The target is a bacterial ASCH domain-containing protein.

Target sequence: MERALIIKKVWLDKIFDEGKVWEMRSSRTQITGKIGLIESGSGLILGEAELTGCSQLPIPKDKGLIKYHHIEDLDMLDKWKYAWFLSRARRFHKPIPYHHPPGAVIWVRL

Starting antibody Fv, numbered sequentially along each chain: VH: QVQLQESGPGLVKPSQTLSLTCSFSGFSLSDPGYAYGWIRQPSGKGLEWLAHIYVSDLEDYNPSLKSRLTISKDTSKNQVSLKITSVTAADTAVYFCARFLNLLGGDGSWGQGTLVTVSS VL: DIQMTQSTSSLSASVGDRVTITCRASQSDIYRLNWYQQKPGKAVKLLIYWKSYLESGVPSRFSGSGSGTDYTLTISSLQQEDFATYFCQQSERYPLTFGQGTKLEIK

A model of the two together, with the target as the first chain:
């Protein structure tokens, strides 16, 4: 695991506990593979997932897709247009402390 | 311009290993928007999904066949391969490779298929 | 496993007809339901994805719908090039599964 993704608690809890598999972001990514999952502001890596890819196109404002991304307010998709696909997400038994680089908002290189 | 070409042995004897290769052109296997897979169709029968491989190298297999299947990807050659061990006559089919848009989403990019016959 | 059933194996129609092909799933909550067209000697072609989204380059006479366990592909005015076999396929849960196909033939 070379990288960890910073995610706000509300969305990270949905990834671990509620079947959220699409992490919505403003751009596509070329980073794939096993990643750590950091709760924003915690100083901790709470788990891991496989980032299998991302959507080619913006995700439409379609209520039938909410079950994948868990964003009830579809106007948020005006900014967070692309799905990053997560699979096999799991919470660690014991969270892992990490050093948070100043200014990191999306990725932390480990 | 995306083209997929299956390559296979045509004829395989029972108990041997069937090896298939899919060559892609007009597209790179490193694009994170896609996954790649194999589907087969026995004569006069329905389509059966066999396996997927993602850009991340994560693999998913049809559980009914998982013990006999190995999917692999060679990004530098733009190729995806499938092996099926211990073949029987039930493995006689047309084998298709395909590219799929996004995780579990649709994509219409399939190869034309290659017939494999398992016979003594 | 989610079984996909196309109860009609073949269907006869004339150019200009409205044609509906049906597919039933063994479970509800399938959103990622796709439709494919297969012609002999040709690559399989995606028509509809996520129940009702038309794939790029597919004519607008094709449409998809469905709810619960029942899904349909509709061709609003059949053309000569539409005679083919049509499959539904779900990608909601592994293993991915296909319907048996419905062959659309010239009446």
């Amino acid at each position: 695991m070379e990288r960890a993704l910073i995610i706000k608690k509300v969305w990270l809890d949905k990834i671990f506990d509620e079947g959220k598999v699409w992490e919505m972001r403003s751009s596509r990514t070329q980073i794939t593979g096993k990643i750590g999952l950091i709760e924003s502001g915690s100083g901790l890596i709470l788990g891991e997932a496989e980032l299998t890819g991302c959507s080619q196109l913006p995700i439409p404002k379609d209520k039938g897709l909410i079950k994948y991304h868990h964003i009830e307010d579809l106007d948020m998709l005006d900014k967070w247009k692309y799905a990053w696909f997560l699979s096999r997400a799991r919470r660690f038994h014991k969270p892992i402390p990490y050093h948070h680089p100043p200014g990191a908002v999306i990725w932390v290189r480990l | 311009q995306v083209q997929l070409q299956e390559s296979g042995p045509g004829l395989v004897k029972p108990s041997q290993t069937l090896s298939l290769t899919c060559s892609f052109s007009g597209f790179s296997l490193s694009d994170p928007g896609y996954a790649y897979g194999w589907i087969r169709q026995p004569s006069g029968k329905g389509l059966e999904w066999l396996a997927h491989i993602y850009v991340s190298d994560l693999e998913d297999y049809n559980p009914s066949l998982k013990s006999r299947l190995t999917i692999s990807k060679d990004t530098s050659k733009n190729q995806v391969s499938l092996k099926i061990t211990s073949v029987t006559a039930a493995d006689t089919a047309v084998y298709f490779c395909a590219r799929f848009l996004n995780l579990l989403g649709g994509d219409g990019s399939w190869g034309q298929g290659t017939l494999v016959t398992v016979s003594s | 496993d989610i079984q996909m059933t196309q109860s009609t194996s073949s269907l006869s129609a004339s150019v200009g007809d409205r044609v509906t092909i049906t597919c039933r799933a063994s479970q509800s909550d399938i959103y990622r339901l796709n439709w494919y067209q297969q012609k002999p000697g040709k690559a399989v072609k995606l028509l509809i994805y996520w129940k009702s989204y038309l794939e790029s380059g597919v004519p607008s006479r094709f449409s998809g719908s469905g709810s619960g366990t029942d899904y349909t592909l509709t061709i609003s005015s059949l053309q000569q090039e539409d005679f083919a076999t049509y499959f539904c396929q779900q990608s909601e849960r592994y293993p991915l599964t296909f319907g048996q196909g419905t062959k659309l033939e010239i009446k």

Nothing here is measured in the lab: all structures and binding effects are computational predictions.

The first variant is heavy-chain Y54H/S56M, in CDR-H2. Y54 rests against target T52, while S56 touches target T32 and hydrogen-bonds to E50. Bearing these substitutions, the binder is predicted to bind less strongly than the starting design, which remains the running best. The histidine finds no steady partner, and the methionine meets target T32 and G33 but gives up the hydrogen bond. Heavy-chain D31 also loses its salt bridge to target R28 and its hydrogen bond to Q56. These losses probably outweigh the added surface, though either change could be responsible.

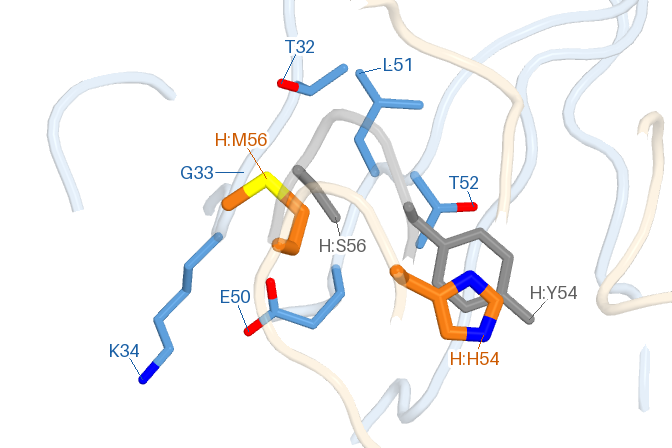
Heavy-chain Y54H/S56M near target T32, G33, E50 and T52, with old side chains gray, new ones orange and target residues blue. Throughout, dashed lines are the polar contacts of just the one model drawn; the text counts only contacts that most of the models share.

Next, heavy-chain L103W is paired with light-chain E92F. L103, in CDR-H3, leans on target F85. E92, in CDR-L3, forms a salt bridge with target K67 and a hydrogen bond with Y68. Judged against the running best, this variant's predicted hold is far looser. The antibody cannot be placed reliably, so its new contacts are unknown. Tryptophan may be too bulky, and phenylalanine cannot supply glutamate's polar bonds.

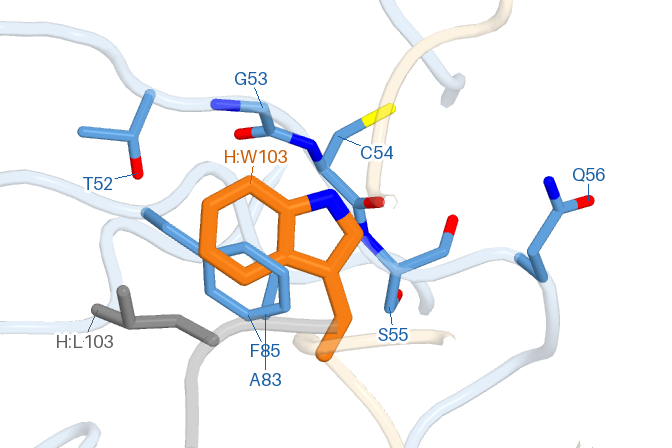
Heavy-chain L103W, overlaid on the earlier design's pose, near target S55, Q56 and F85.

Heavy-chain D31P/S56M replaces the CDR-H1 aspartate that engages target R28 and Q56, along with the serine bonded to target E50. The modeled complex suggests that the pair loosens binding. Methionine spreads across target T32, G33, E50 and T52 without the hydrogen bond, and the new proline makes no lasting contact. Neighboring heavy-chain P32 loses its backbone hydrogen bond to target C54, hinting that the loop has shifted. Again, extra packing seems a poor trade for polar bonds.

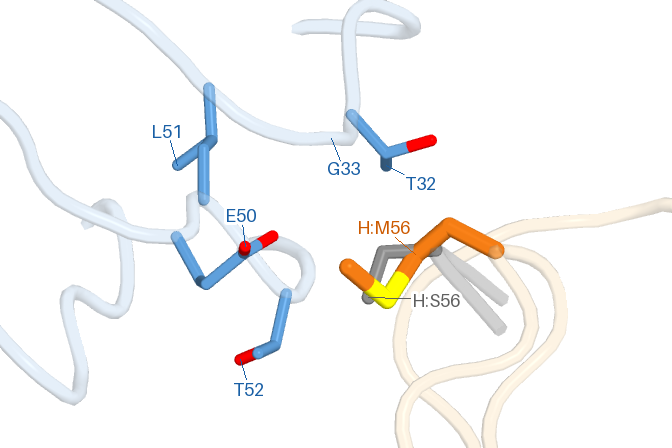
Heavy-chain S56M beside target T32, G33, E50 and T52.

Heavy-chain Y34P/S56K alters the same serine and a CDR-H1 tyrosine that lies against target Q56. In the prediction, the combination appears highly detrimental to binding, and no dependable arrangement of the complex emerges. Lysine could in principle pair with target E50, but it is much longer than serine, while proline removes an aromatic ring and constrains the backbone. Either might disrupt the fit.

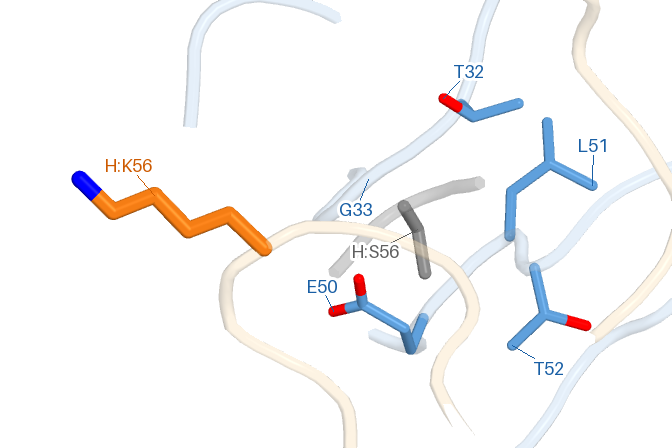
Heavy-chain S56K, overlaid on the earlier design's pose, near target T32, E50 and T52.

Heavy-chain D60E lengthens a CDR-H2 side chain that forms a salt bridge with target R88. Against the target, this form is predicted to perform better than the running best, and it takes over. The salt bridge persists, heavy-chain V55 gains contact with target T32, and heavy-chain P32 loses touch with target G53. Glutamate's extra methylene may let the same charge reach the arginine more comfortably.

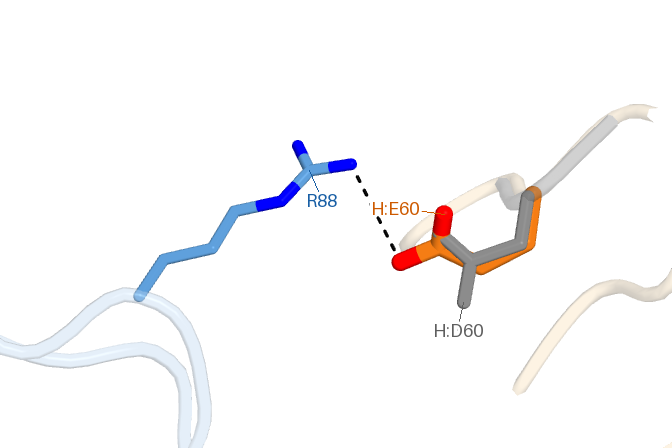
Heavy-chain D60E beside target R88.

With E60 in place, the next change is heavy-chain P32V. This CDR-H1 proline touches target Q30 and C54 and shares a backbone hydrogen bond with the latter. Bearing valine, the binder is expected to bind with about unchanged strength, so the change is not kept. Valine contacts target Q30 and T32 but lets go of C54, plausibly an even exchange.

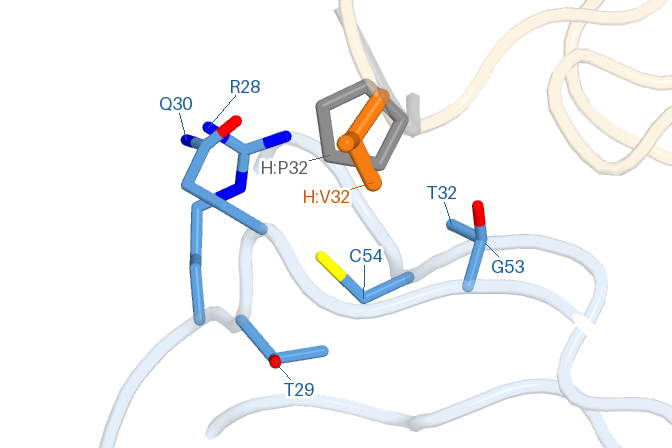
Heavy-chain P32V among target Q30, T32 and C54.

In heavy-chain E59T/L103I, the outgoing CDR-H2 glutamate only grazes target R88, and the leucine sits against target W22 and F85. The variant's computed hold is neither appreciably firmer nor looser, and the running best stays. Threonine remains peripheral and isoleucine reaches the same aromatic rings, although heavy-chain V55 slips off target T32. A similarly sized hydrophobic residue apparently does leucine's job.

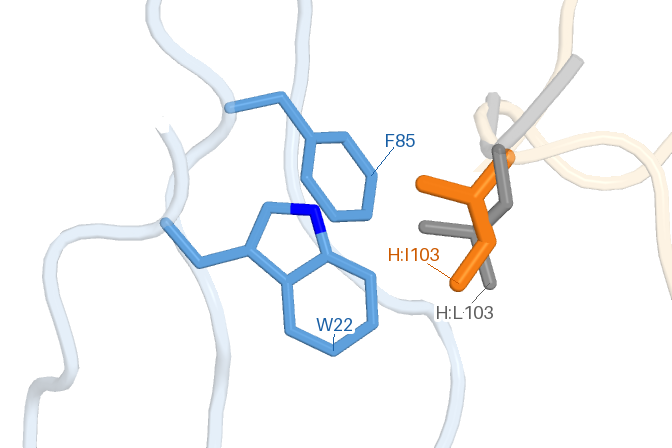
Heavy-chain L103I beside target W22 and F85.

Heavy-chain P32T returns to the proline next to target Q30 and C54. The modeled complex suggests essentially no change in binding, and threonine is not adopted. It preserves the Q30 contact and the backbone bond to C54 and adds a hydrogen bond to target R28, while heavy-chain V55 leaves target T32. A new hydrogen bond may gain little when both partners must give up water to make it.

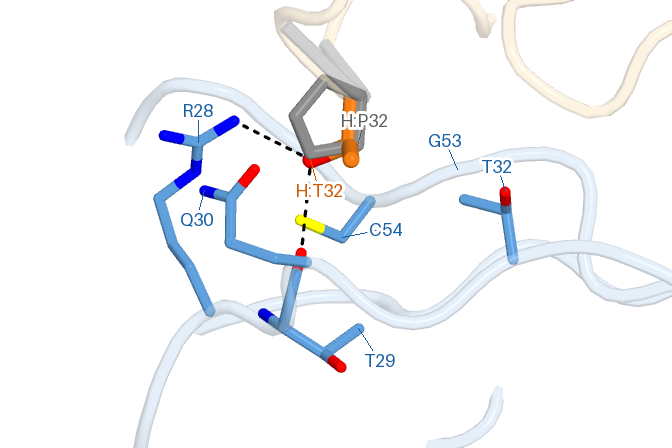
Heavy-chain P32T among target R28, Q30 and C54.

Heavy-chain Y54T puts threonine in place of the ring resting on target T52. It appears strongly detrimental to predicted binding, leaving the antibody with no well-defined position on the target. This change stands alone, so the loss traces to position 54. The large ring probably provides surface, or support for CDR-H2, that a smaller residue cannot, which also fits the earlier histidine variant.

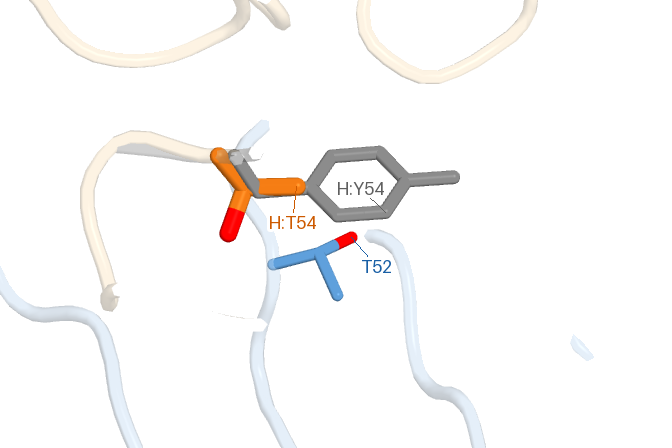
Heavy-chain Y54T, overlaid on the earlier design's pose, beside target T52.

Heavy-chain N102L/G108D reworks CDR-H3. N102 touches target T52 and F85 and hydrogen-bonds to the T52 backbone, while G108 has no regular target partner. This form is predicted to perform far better than the running best, and both changes carry forward. Leucine retains only F85, and heavy-chain L103 gains target S55. Heavy-chain V55 and light-chain Y53 lose contact with target T32 and P60, respectively. A nonpolar side chain may suit the F85 ring better than an amide does. D108 also lacks a steady target contact, but it could influence the loop's shape, so the credit cannot be divided.

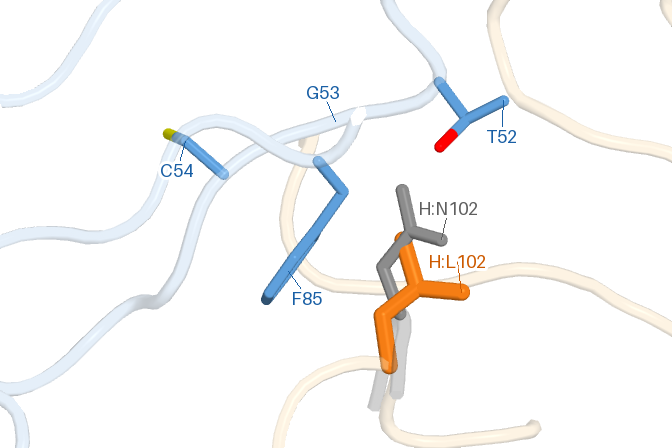
Heavy-chain N102L near target T52 and F85.

Light-chain R32F changes a CDR-L1 arginine that lies along target Y68. With this substitution, the binder is predicted to bind about as strongly as before, so arginine stays. Phenylalanine keeps Y68 and adds target W22, while heavy-chain L58 loses target R88. The site seems to need packing surface more than positive charge.

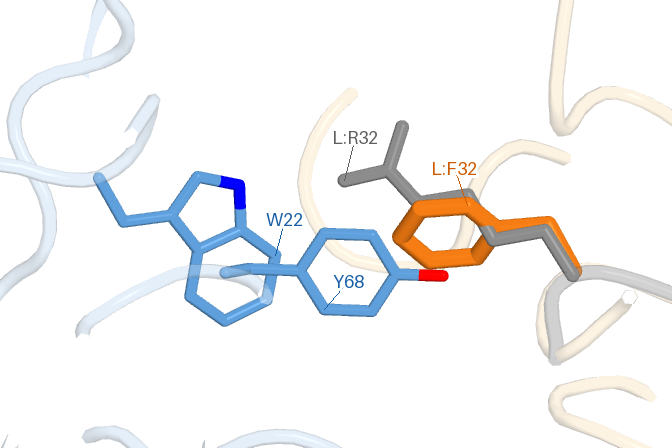
Light-chain R32F beside target W22 and Y68.

Heavy-chain P32V/L102K replaces the proline at target Q30 and C54 and the new leucine at target F85. Judged against the running best, the modeled hold is much looser. Valine touches Q30 and C54 without the backbone bond, and lysine still reaches F85. Heavy-chain L58 even gains target T52, and light-chain D29 forms a salt bridge with target K67, so contacts alone explain little. Since P32V was neutral earlier, suspicion falls on the cost of placing lysine's charge against a hydrophobic patch.

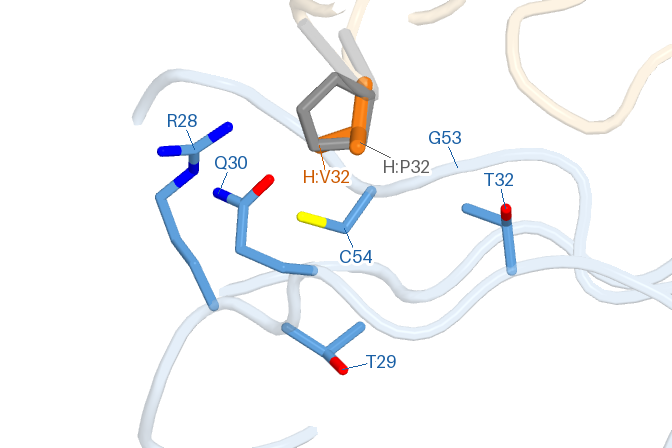
Heavy-chain P32V near target Q30, G53 and C54.

Heavy-chain P32V/E59T swaps that same proline together with the glutamate at the fringe of target R88. The modeled complex suggests that this tightens binding, making it the running best. Valine now touches target Q30 and T32 while keeping the backbone bond to C54, and threonine only brushes R88. Neither change helped in its earlier settings. Retaining the backbone bond may matter, but the gain belongs to the pair in this background.

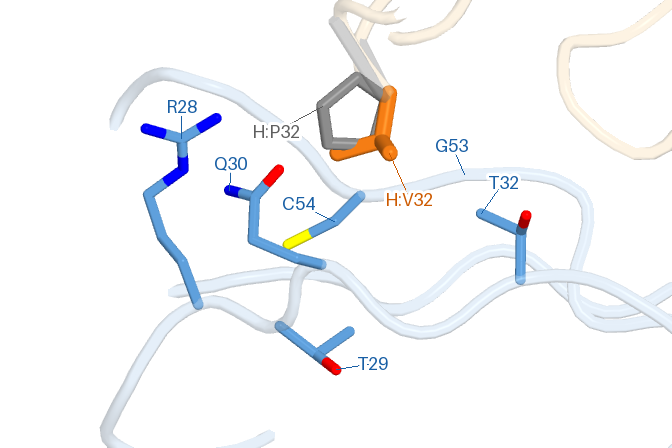
Heavy-chain P32V with target Q30, T32 and C54.

Heavy-chain V32I adds a carbon to the valine touching target Q30 and T32. It appears inconsequential for computed binding, and valine remains. Isoleucine keeps those contacts and the backbone bond and extends to target T29, G53 and C54. The wider footprint brings no clear benefit, perhaps because the added contacts are glancing.

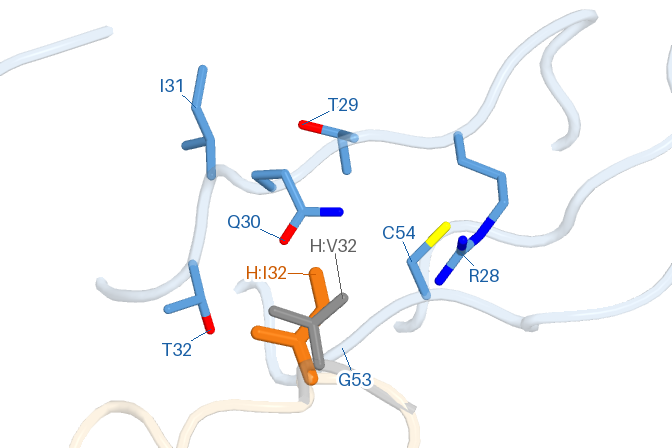
Heavy-chain V32I among target T29, Q30, T32, G53 and C54.

Heavy-chain L58E comes with light-chain Y53K. L58, in CDR-H2, rests against target E50, while Y53, in CDR-L2, touches and hydrogen-bonds to target D62. This form is predicted to perform far worse than the running best and is dropped. Its placement is too uncertain to reveal contacts. The new glutamate may be repelled by target E50, and lysine, despite a charge that complements D62, may not reproduce tyrosine's fit.

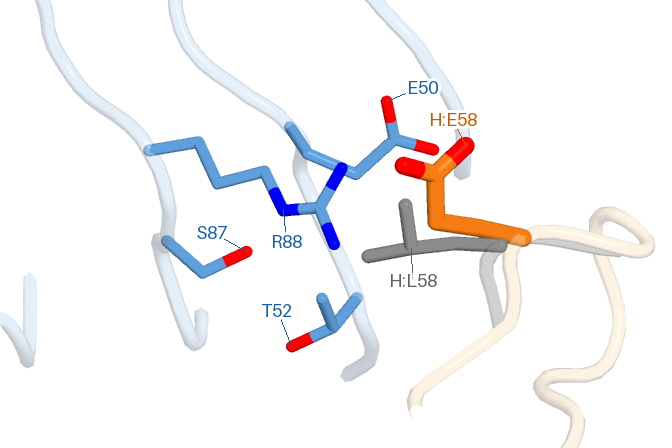
Heavy-chain L58E, overlaid on the earlier design's pose, near target E50, T52 and R88.

The best design overall carries heavy-chain P32V/E59T/D60E/N102L/G108D with the original light chain. It is predicted to bind far better than the start, through a confidently modeled interface.

Final sequence: VH: QVQLQESGPGLVKPSQTLSLTCSFSGFSLSDVGYAYGWIRQPSGKGLEWLAHIYVSDLTEYNPSLKSRLTISKDTSKNQVSLKITSVTAADTAVYFCARFLLLLGGDDSWGQGTLVTVSS VL: DIQMTQSTSSLSASVGDRVTITCRASQSDIYRLNWYQQKPGKAVKLLIYWKSYLESGVPSRFSGSGSGTDYTLTISSLQQEDFATYFCQQSERYPLTFGQGTKLEIK

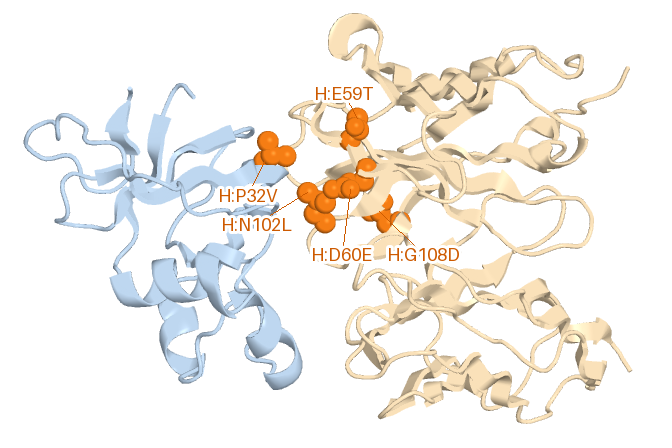
The final complex, with the target pale blue, the binder pale orange and side chains that differ from the start shown as orange spheres.

Against this target, the predictions favor medium-sized hydrophobic residues at heavy-chain 102 and 103, over the patch formed by target F85 and W22. Leucine at 102 is supported in combination with D108, and leucine or isoleucine suits 103. In CDR-H2, they favor tyrosine at 54 against target T52 and glutamate at 60 for target R88, with heavy-chain S56 and L58 retained around target E50. Heavy-chain 32 accepts proline or a branched residue, ideally with its backbone bonded to target C54, and valine does well alongside heavy-chain T59.

The best model also keeps heavy-chain D31 and Y34 bonded to target Q56, light-chain Y31 and Y53 bonded to target D62, and acidic light-chain E92 at target K67 and Y68. The clearest thing to avoid is shrinking heavy-chain Y54. Paired changes argue, less directly, against charge at heavy-chain 58 or 102, long side chains at 56, tryptophan at 103, proline at 31 or 34, and replacing light-chain Y53 or E92.